# Fitting an Antibody to a Four-Helix Bundle: Worked Problems

The target is a four-helix bundle protein from Candidatus Bathyarchaeota archaeon. The binder is an antibody Fv, a heavy and a light variable domain, numbered sequentially along each chain.

Target sequence: MKESEILIKAFKLEAQRKPYERIFIGFKTYTYKEFASLLDNHQKLDKETKKLIQSFLNQALKMFRENEEFRNRMKMLAGVK

Starting design: VH: QVQLQESGPGLVAPSQSLSITCTVSGFSLKLFAVNWVRQPPGKGLEWLGMIGPDGSTNYNSALKSRLSISKDNSKSQVFLKMNSLHTDDTARYYCAREIFGIFLYWGQGTTLTVSS VL: DIVLTQSPASLSASVGETVTITCRASGNIKSFLAWYQQKQGKSPQLLVYYASTLADGVPSRFSGSGSGTQYSLKINSLQPDDFGSYYCQHLGEDYTTFGGGTKLEIK

All structures and changes in binding here are computed, not measured in the lab.

In the starting model, heavy F100 sits at the centre, among target Y30, F35, L38, I53 and F56. Heavy I99, I102 and L104 pack beside it, all touching target L52. At the edges, heavy D54 forms a salt bridge with target R22, and heavy Y105 hydrogen-bonds to target D46. On the light chain, F32 and L91 both rest on target F27, while Y49 and Y50 cover target S55.

The starting design is the first running best. Each trial mutates the running best, and the result replaces it only if it is predicted to bind better.

## Trial 1

Problem: Two mutations come together: D to E at heavy position 54 and L to F at light position 91. Heavy D54 pairs with target R22; light L91 packs on target F27. What does the pair do?

Solution: The double mutant is expected to be a much stronger binder and becomes the running best. Heavy E54 now forms a salt bridge with target K33, and its backbone hydrogen-bonds to E34. Light F91 still covers F27. Heavy A33 also gains contact with Y30. The longer acid probably reaches K33 more easily, but the two mutations' shares can't be separated.

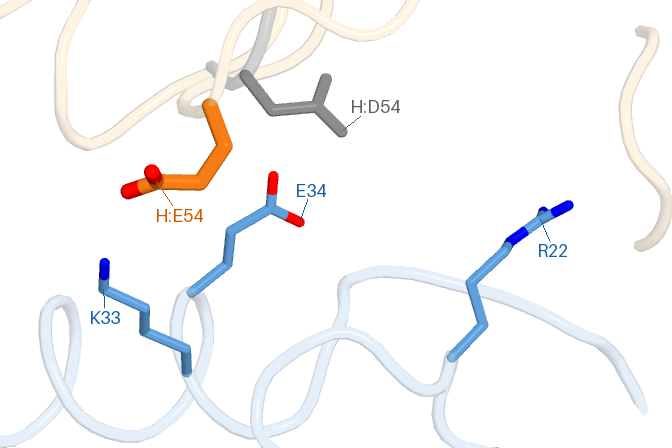
Heavy D to E at position 54, with the old side chain gray, the new one orange and target residues R22, K33 and E34 blue. In every panel, a dashed line is a polar contact in that particular model; the text counts only contacts that most of the models share.

## Trial 2

Problem: Heavy position 54 goes from E to D, and light position 32 from F to Y. Heavy E54 holds target K33 and E34; light F32 lies on target G26 and F27. Is a shorter acid plus an added hydroxyl an improvement?

Solution: This pair is a far poorer predicted binder, so the running best stays. Heavy D54 returns to R22, loses K33 and sits close to E34, a like charge. Light Y32 keeps its neighbours, but heavy A33 loses Y30. The shorter acid's swap of partners is a plausible cause, though the light mutation may share the blame.

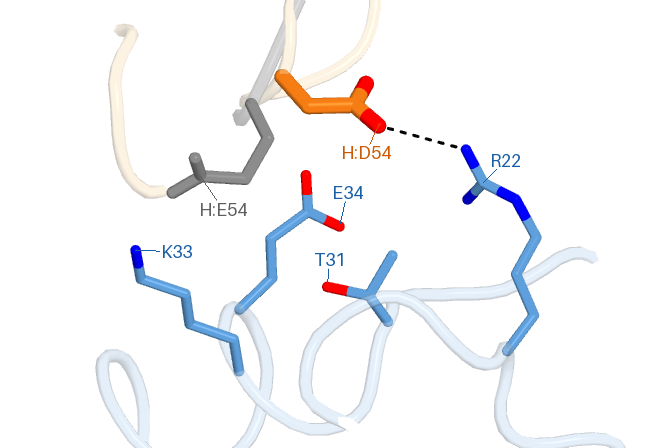
Heavy E to D at position 54, near target residues R22, T31, K33 and E34.

## Trial 3

Problem: Light position 32 alone changes from F to W. The F packs against target G26 and F27. Does a larger aromatic ring serve better there?

Solution: The mutation is expected to hurt badly, and it is dropped. W32 still touches G26 and F27, and heavy S56 even gains a hydrogen bond to R22. Elsewhere, heavy A33 loses Y30 and heavy F100 loses T29. The bulkier ring may shift the binder slightly, an inference from those distant losses.

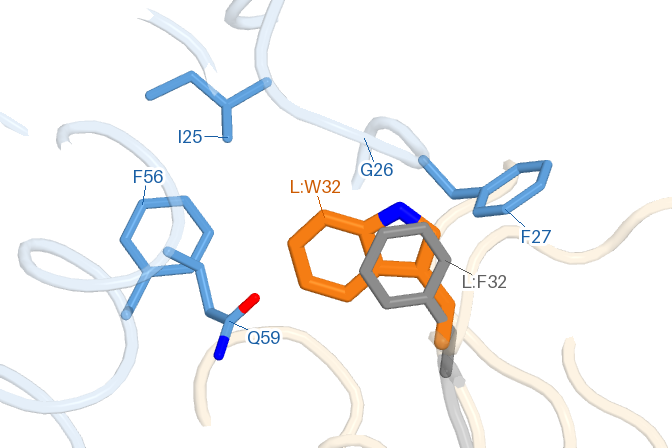
Light F to W at position 32, near target residues I25, G26, F27, F56 and Q59.

## Trial 4

Problem: Heavy position 100 changes from F to Q in the running best. The F touches target T29, Y30, F35, L38, I53 and F56. Can a polar, non-aromatic side chain take its place?

Solution: The result is a much weaker predicted binder, and F100 stays. Q100 gains a hydrogen bond to T29 and keeps Y30 and F56, but gives up F35, L38 and I53. One hydrogen bond probably doesn't repay the loss of an aromatic ring among aromatic neighbours.

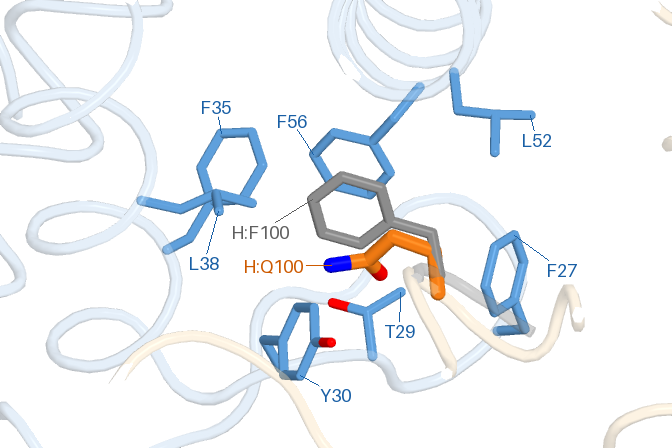
Heavy F to Q at position 100, near target residues F27, T29, Y30, F35, L38, L52 and F56.

## Trial 5

Problem: Light position 92 changes from G to E. The G has no side chain, and its backbone hydrogen-bonds to the backbone of target K28. Does an acid beside a lysine help?

Solution: It is expected to hurt, and by a wide margin; G92 remains. E92 packs on F27 and its backbone still bonds to K28, yet its side chain forms no salt bridge there. Heavy E98 gains one with K28 instead, while heavy A33 and P53 lose Y30. Perhaps there is little room for a side chain here.

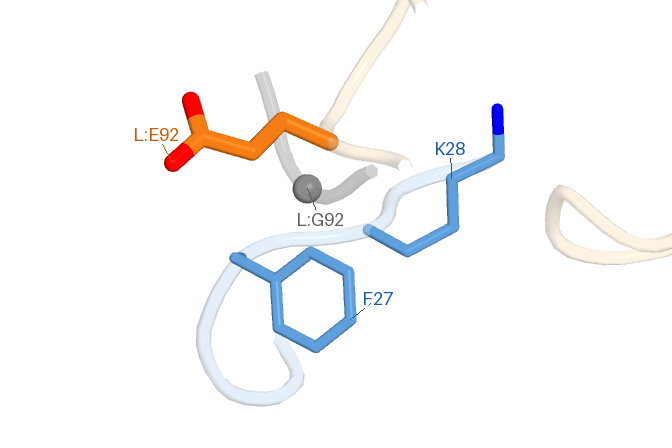
Light G to E at position 92, near target residues F27 and K28.

## Trial 6

Problem: Two heavy-chain mutations arrive together, E to L at position 54 and Y to N at position 105. E54 pairs with target K33, and Y105 packs on and hydrogen-bonds to target D46. What happens when both change?

Solution: The double mutant is a far poorer predicted binder, and neither mutation is kept. The model settles on no reliable placement, so new contacts can't be read. L54 can't offer K33 a negative charge, which is one likely loss, but the pair doesn't show which change matters more.

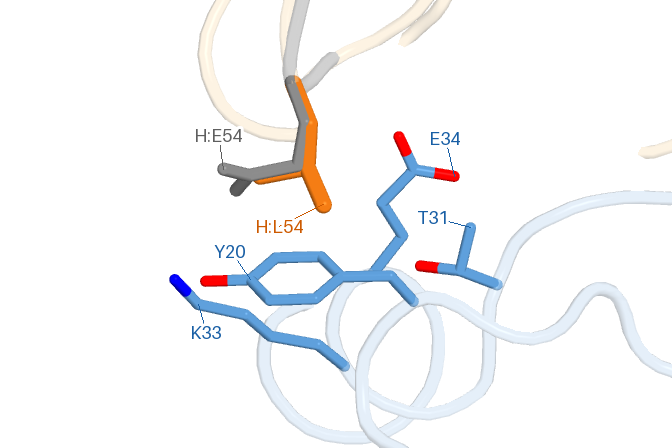
Heavy E to L at position 54, laid onto the earlier design's pose, near target residues Y20, T31, K33 and E34.

## Trial 7

Problem: Heavy position 33 goes from A to V and heavy position 105 from Y to H. A33 touches target Y30 and bonds to it through its backbone; Y105 holds target D46. Do these substitutes keep the edge in place?

Solution: They are expected to hurt severely, and the running best is unchanged. V33 packs on T29 and Y30 but loses the backbone bond. H105 leaves D46 and only grazes T49, although heavy R97 now forms a salt bridge with D46. The extra bulk at 33 may disturb a close fit; the pair leaves that unproven.

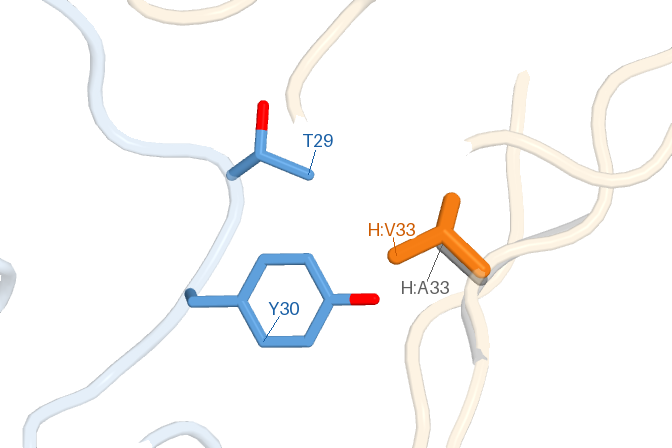
Heavy A to V at position 33, near target residues T29 and Y30.

## Trial 8

Problem: Light position 32 changes from F to I, again in the running best, where F32 packs on target G26 and F27. Is a greasy side chain without a ring enough?

Solution: No: this is a much weaker predicted binder, and F32 stays. I32 reaches the same two residues, while heavy A33 loses Y30 and light Y50 loses F56. Losing the aromatic face towards F27 may matter, but the direct contacts alone don't explain so large a drop.

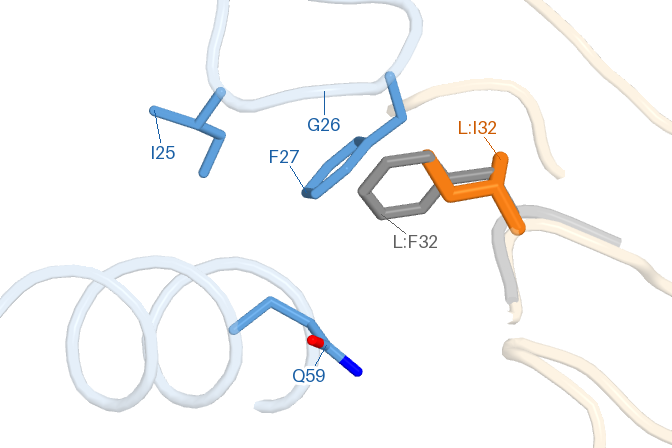
Light F to I at position 32, near target residues I25, G26, F27 and Q59.

## Trial 9

Problem: Light position 92 changes from G to D, a shorter acid than E. G92 offers its backbone to target K28. Which way does binding go?

Solution: The D is expected to make binding far worse, so G92 is retained. The backbone hydrogen bond to K28 disappears, and D92 makes only marginal contact with F27 and K28. Light D56 gains a salt bridge with K47, but heavy A33 loses Y30. Any side chain here may cost more than its charge returns.

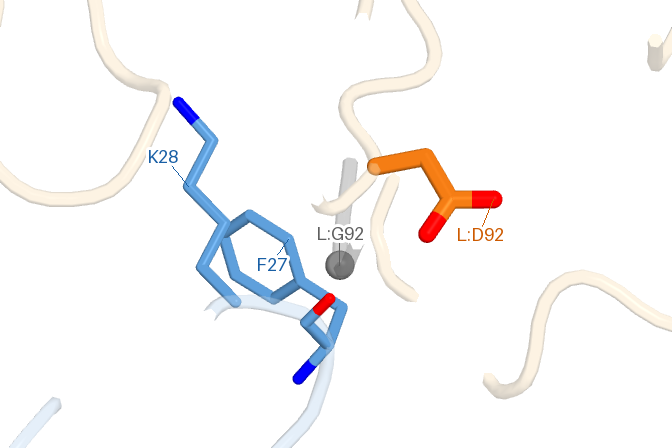
Light G to D at position 92, near target residues F27 and K28.

## Trial 10

Problem: Heavy position 100 goes from F to H, and light position 49 from Y to D. F100 fills the pocket around target Y30, F35 and F56; light Y49 packs on target L52 and S55 and hydrogen-bonds to S55. Can the interface absorb both?

Solution: The pair is a far poorer predicted binder and is not carried forward. No dependable pose emerges, so the new contacts are unknown. A small charged D can't cover L52 as Y does, which is a possible reason, but this trial doesn't separate the two mutations.

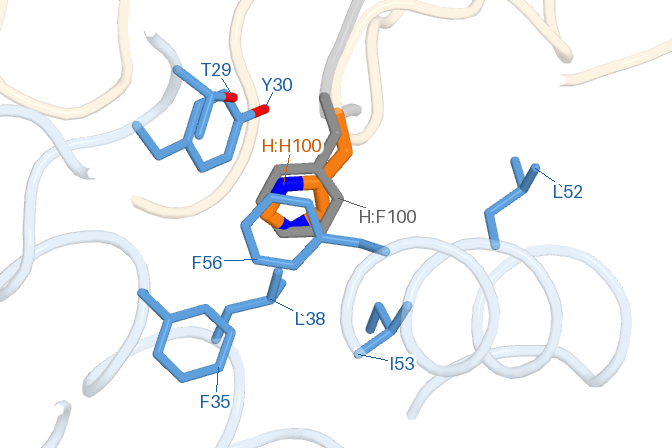
Heavy F to H at position 100, laid onto the earlier design's pose, near target residues T29, Y30, F35, L38, L52, I53 and F56.

## Trial 11

Problem: Light position 91 changes from F to Y, adding one hydroxyl to a ring that rests on target F27. Is that a harmless addition?

Solution: It is expected to hurt greatly, and F91 stays. Y91 still packs on F27, but heavy F100 loses T29 and Y30, and light Y50 loses F27. Heavy R97 gains a salt bridge with D46 without rescuing the design. The polar hydroxyl may be unwelcome beside F27, though the contacts don't settle it.

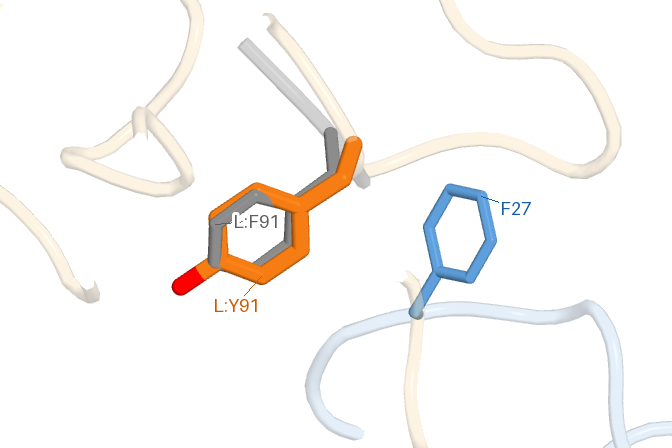
Light F to Y at position 91, near target residue F27.

## Trial 12

Problem: Heavy position 99 changes from I to F. The I packs among target L38, L52 and I53. Does a bigger greasy side chain fill the site better?

Solution: The mutant is a much weaker predicted binder, and I99 is kept. The model gives no trustworthy pose, so its contacts can't be described. The likeliest reading is size: a ring may be too large for the space I occupies.

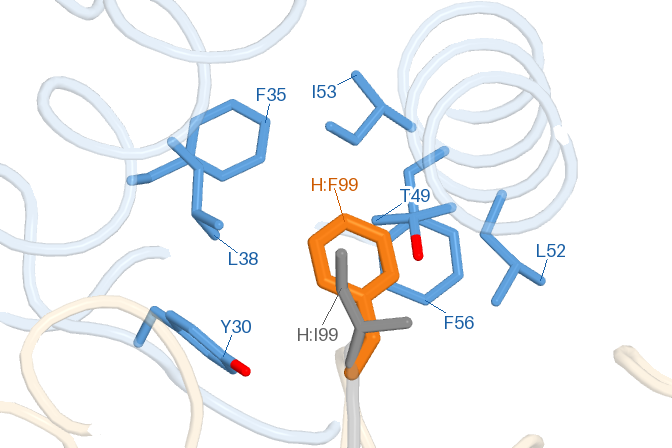
Heavy I to F at position 99, near target residues Y30, F35, L38, T49, L52, I53 and F56.

## Trial 13

Problem: Heavy position 104 goes from L to V, and light position 50 from Y to R. L104 packs on target E48 and L52; Y50 spreads over target F27, S55, F56 and Q59. What do a trimmed side chain and a new positive charge do?

Solution: Together they are expected to weaken binding sharply, and the running best stands. V104 only brushes L52, and R50 keeps F27 and Q59 but loses S55 and F56. Less greasy and aromatic cover is the probable cause, with the blame undivided.

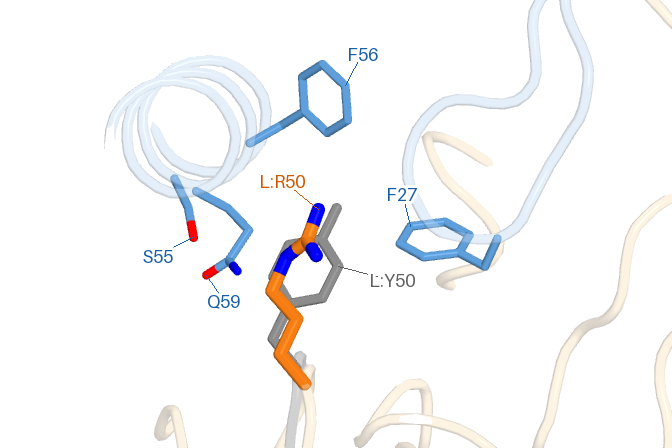
Light Y to R at position 50, near target residues F27, S55, F56 and Q59.

## Trial 14

Problem: Heavy position 53 goes from P to V, together with G to D at light position 92. P53 touches target Y30 and E34; G92 bonds to K28 through its backbone. How does the pair fare?

Solution: It is a far poorer predicted binder, so both mutations are discarded. V53 keeps E34 but loses Y30, and D92 loses the backbone bond to K28. Since D at light 92 alone is also predicted to be far worse, it may account for the drop; V53's own effect stays unknown.

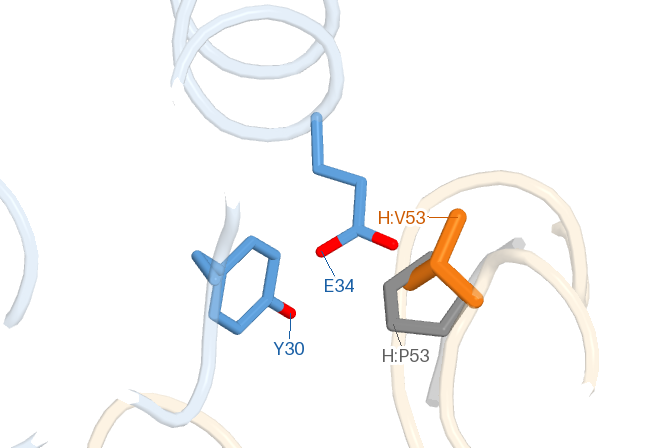
Heavy P to V at position 53, near target residues Y30 and E34.

## Trial 15

Problem: Heavy position 100 changes from F to H, this time alone. F100 packs on target T29, Y30, F35, L38, I53 and F56. What does the ring swap do without a partner mutation?

Solution: H100 is expected to help, and the mutant becomes the running best. It keeps T29, Y30, F35 and F56 while giving up L38 and I53, and heavy S56 gains a hydrogen bond to R22. Unlike Q, H retains an aromatic ring, which may suit these neighbours. The result also suggests that light Y49 to D caused the earlier pair's failure.

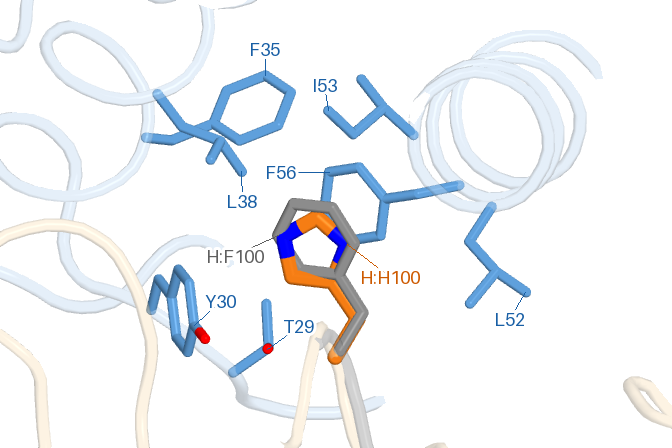
Heavy F to H at position 100, near target residues T29, Y30, F35, L38, L52, I53 and F56.

## The final design

The last running best is the overall best, and it is predicted to bind far better than the starting design. It carries heavy E54, heavy H100 and light F91.

Final design: VH: QVQLQESGPGLVAPSQSLSITCTVSGFSLKLFAVNWVRQPPGKGLEWLGMIGPEGSTNYNSALKSRLSISKDNSKSQVFLKMNSLHTDDTARYYCAREIHGIFLYWGQGTTLTVSS VL: DIVLTQSPASLSASVGETVTITCRASGNIKSFLAWYQQKQGKSPQLLVYYASTLADGVPSRFSGSGSGTQYSLKINSLQPDDFGSYYCQHFGEDYTTFGGGTKLEIK

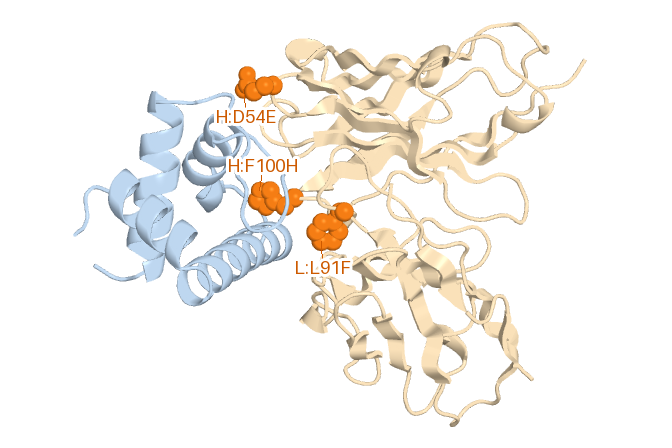
The whole final complex, with the target pale blue, the binder pale orange and the side chains that differ from the start shown as orange spheres.

## What this target wants from a binder

The predictions favor an aromatic ring at heavy 100, facing target Y30, F35 and F56. H does better than F, and the non-aromatic Q does far worse. Beside it, heavy 99 favors I over the larger F, against L38, L52 and I53.

Around target F27, light 32 and 91 favor F. At 32, W and I each fail alone, and Y fails in a pair; at 91, Y fails alone, while the gain from L to F came with another mutation. Light 92 favors G: D and E both do far worse, despite K28 nearby.

At heavy 54, an acid long enough to reach K33 looks best, though every test there was paired. Y at heavy 105, facing D46, and Y at light 49 and 50, over S55, also look worth keeping, as do A at heavy 33, P at heavy 53 and L at heavy 104. The evidence for these is weaker, because each changed only alongside another mutation.

What to avoid is adding bulk or charge where the fit is already close, and trusting one new hydrogen bond or salt bridge to pay for lost packing. Several mutants gain such a bond and are still predicted to bind far worse.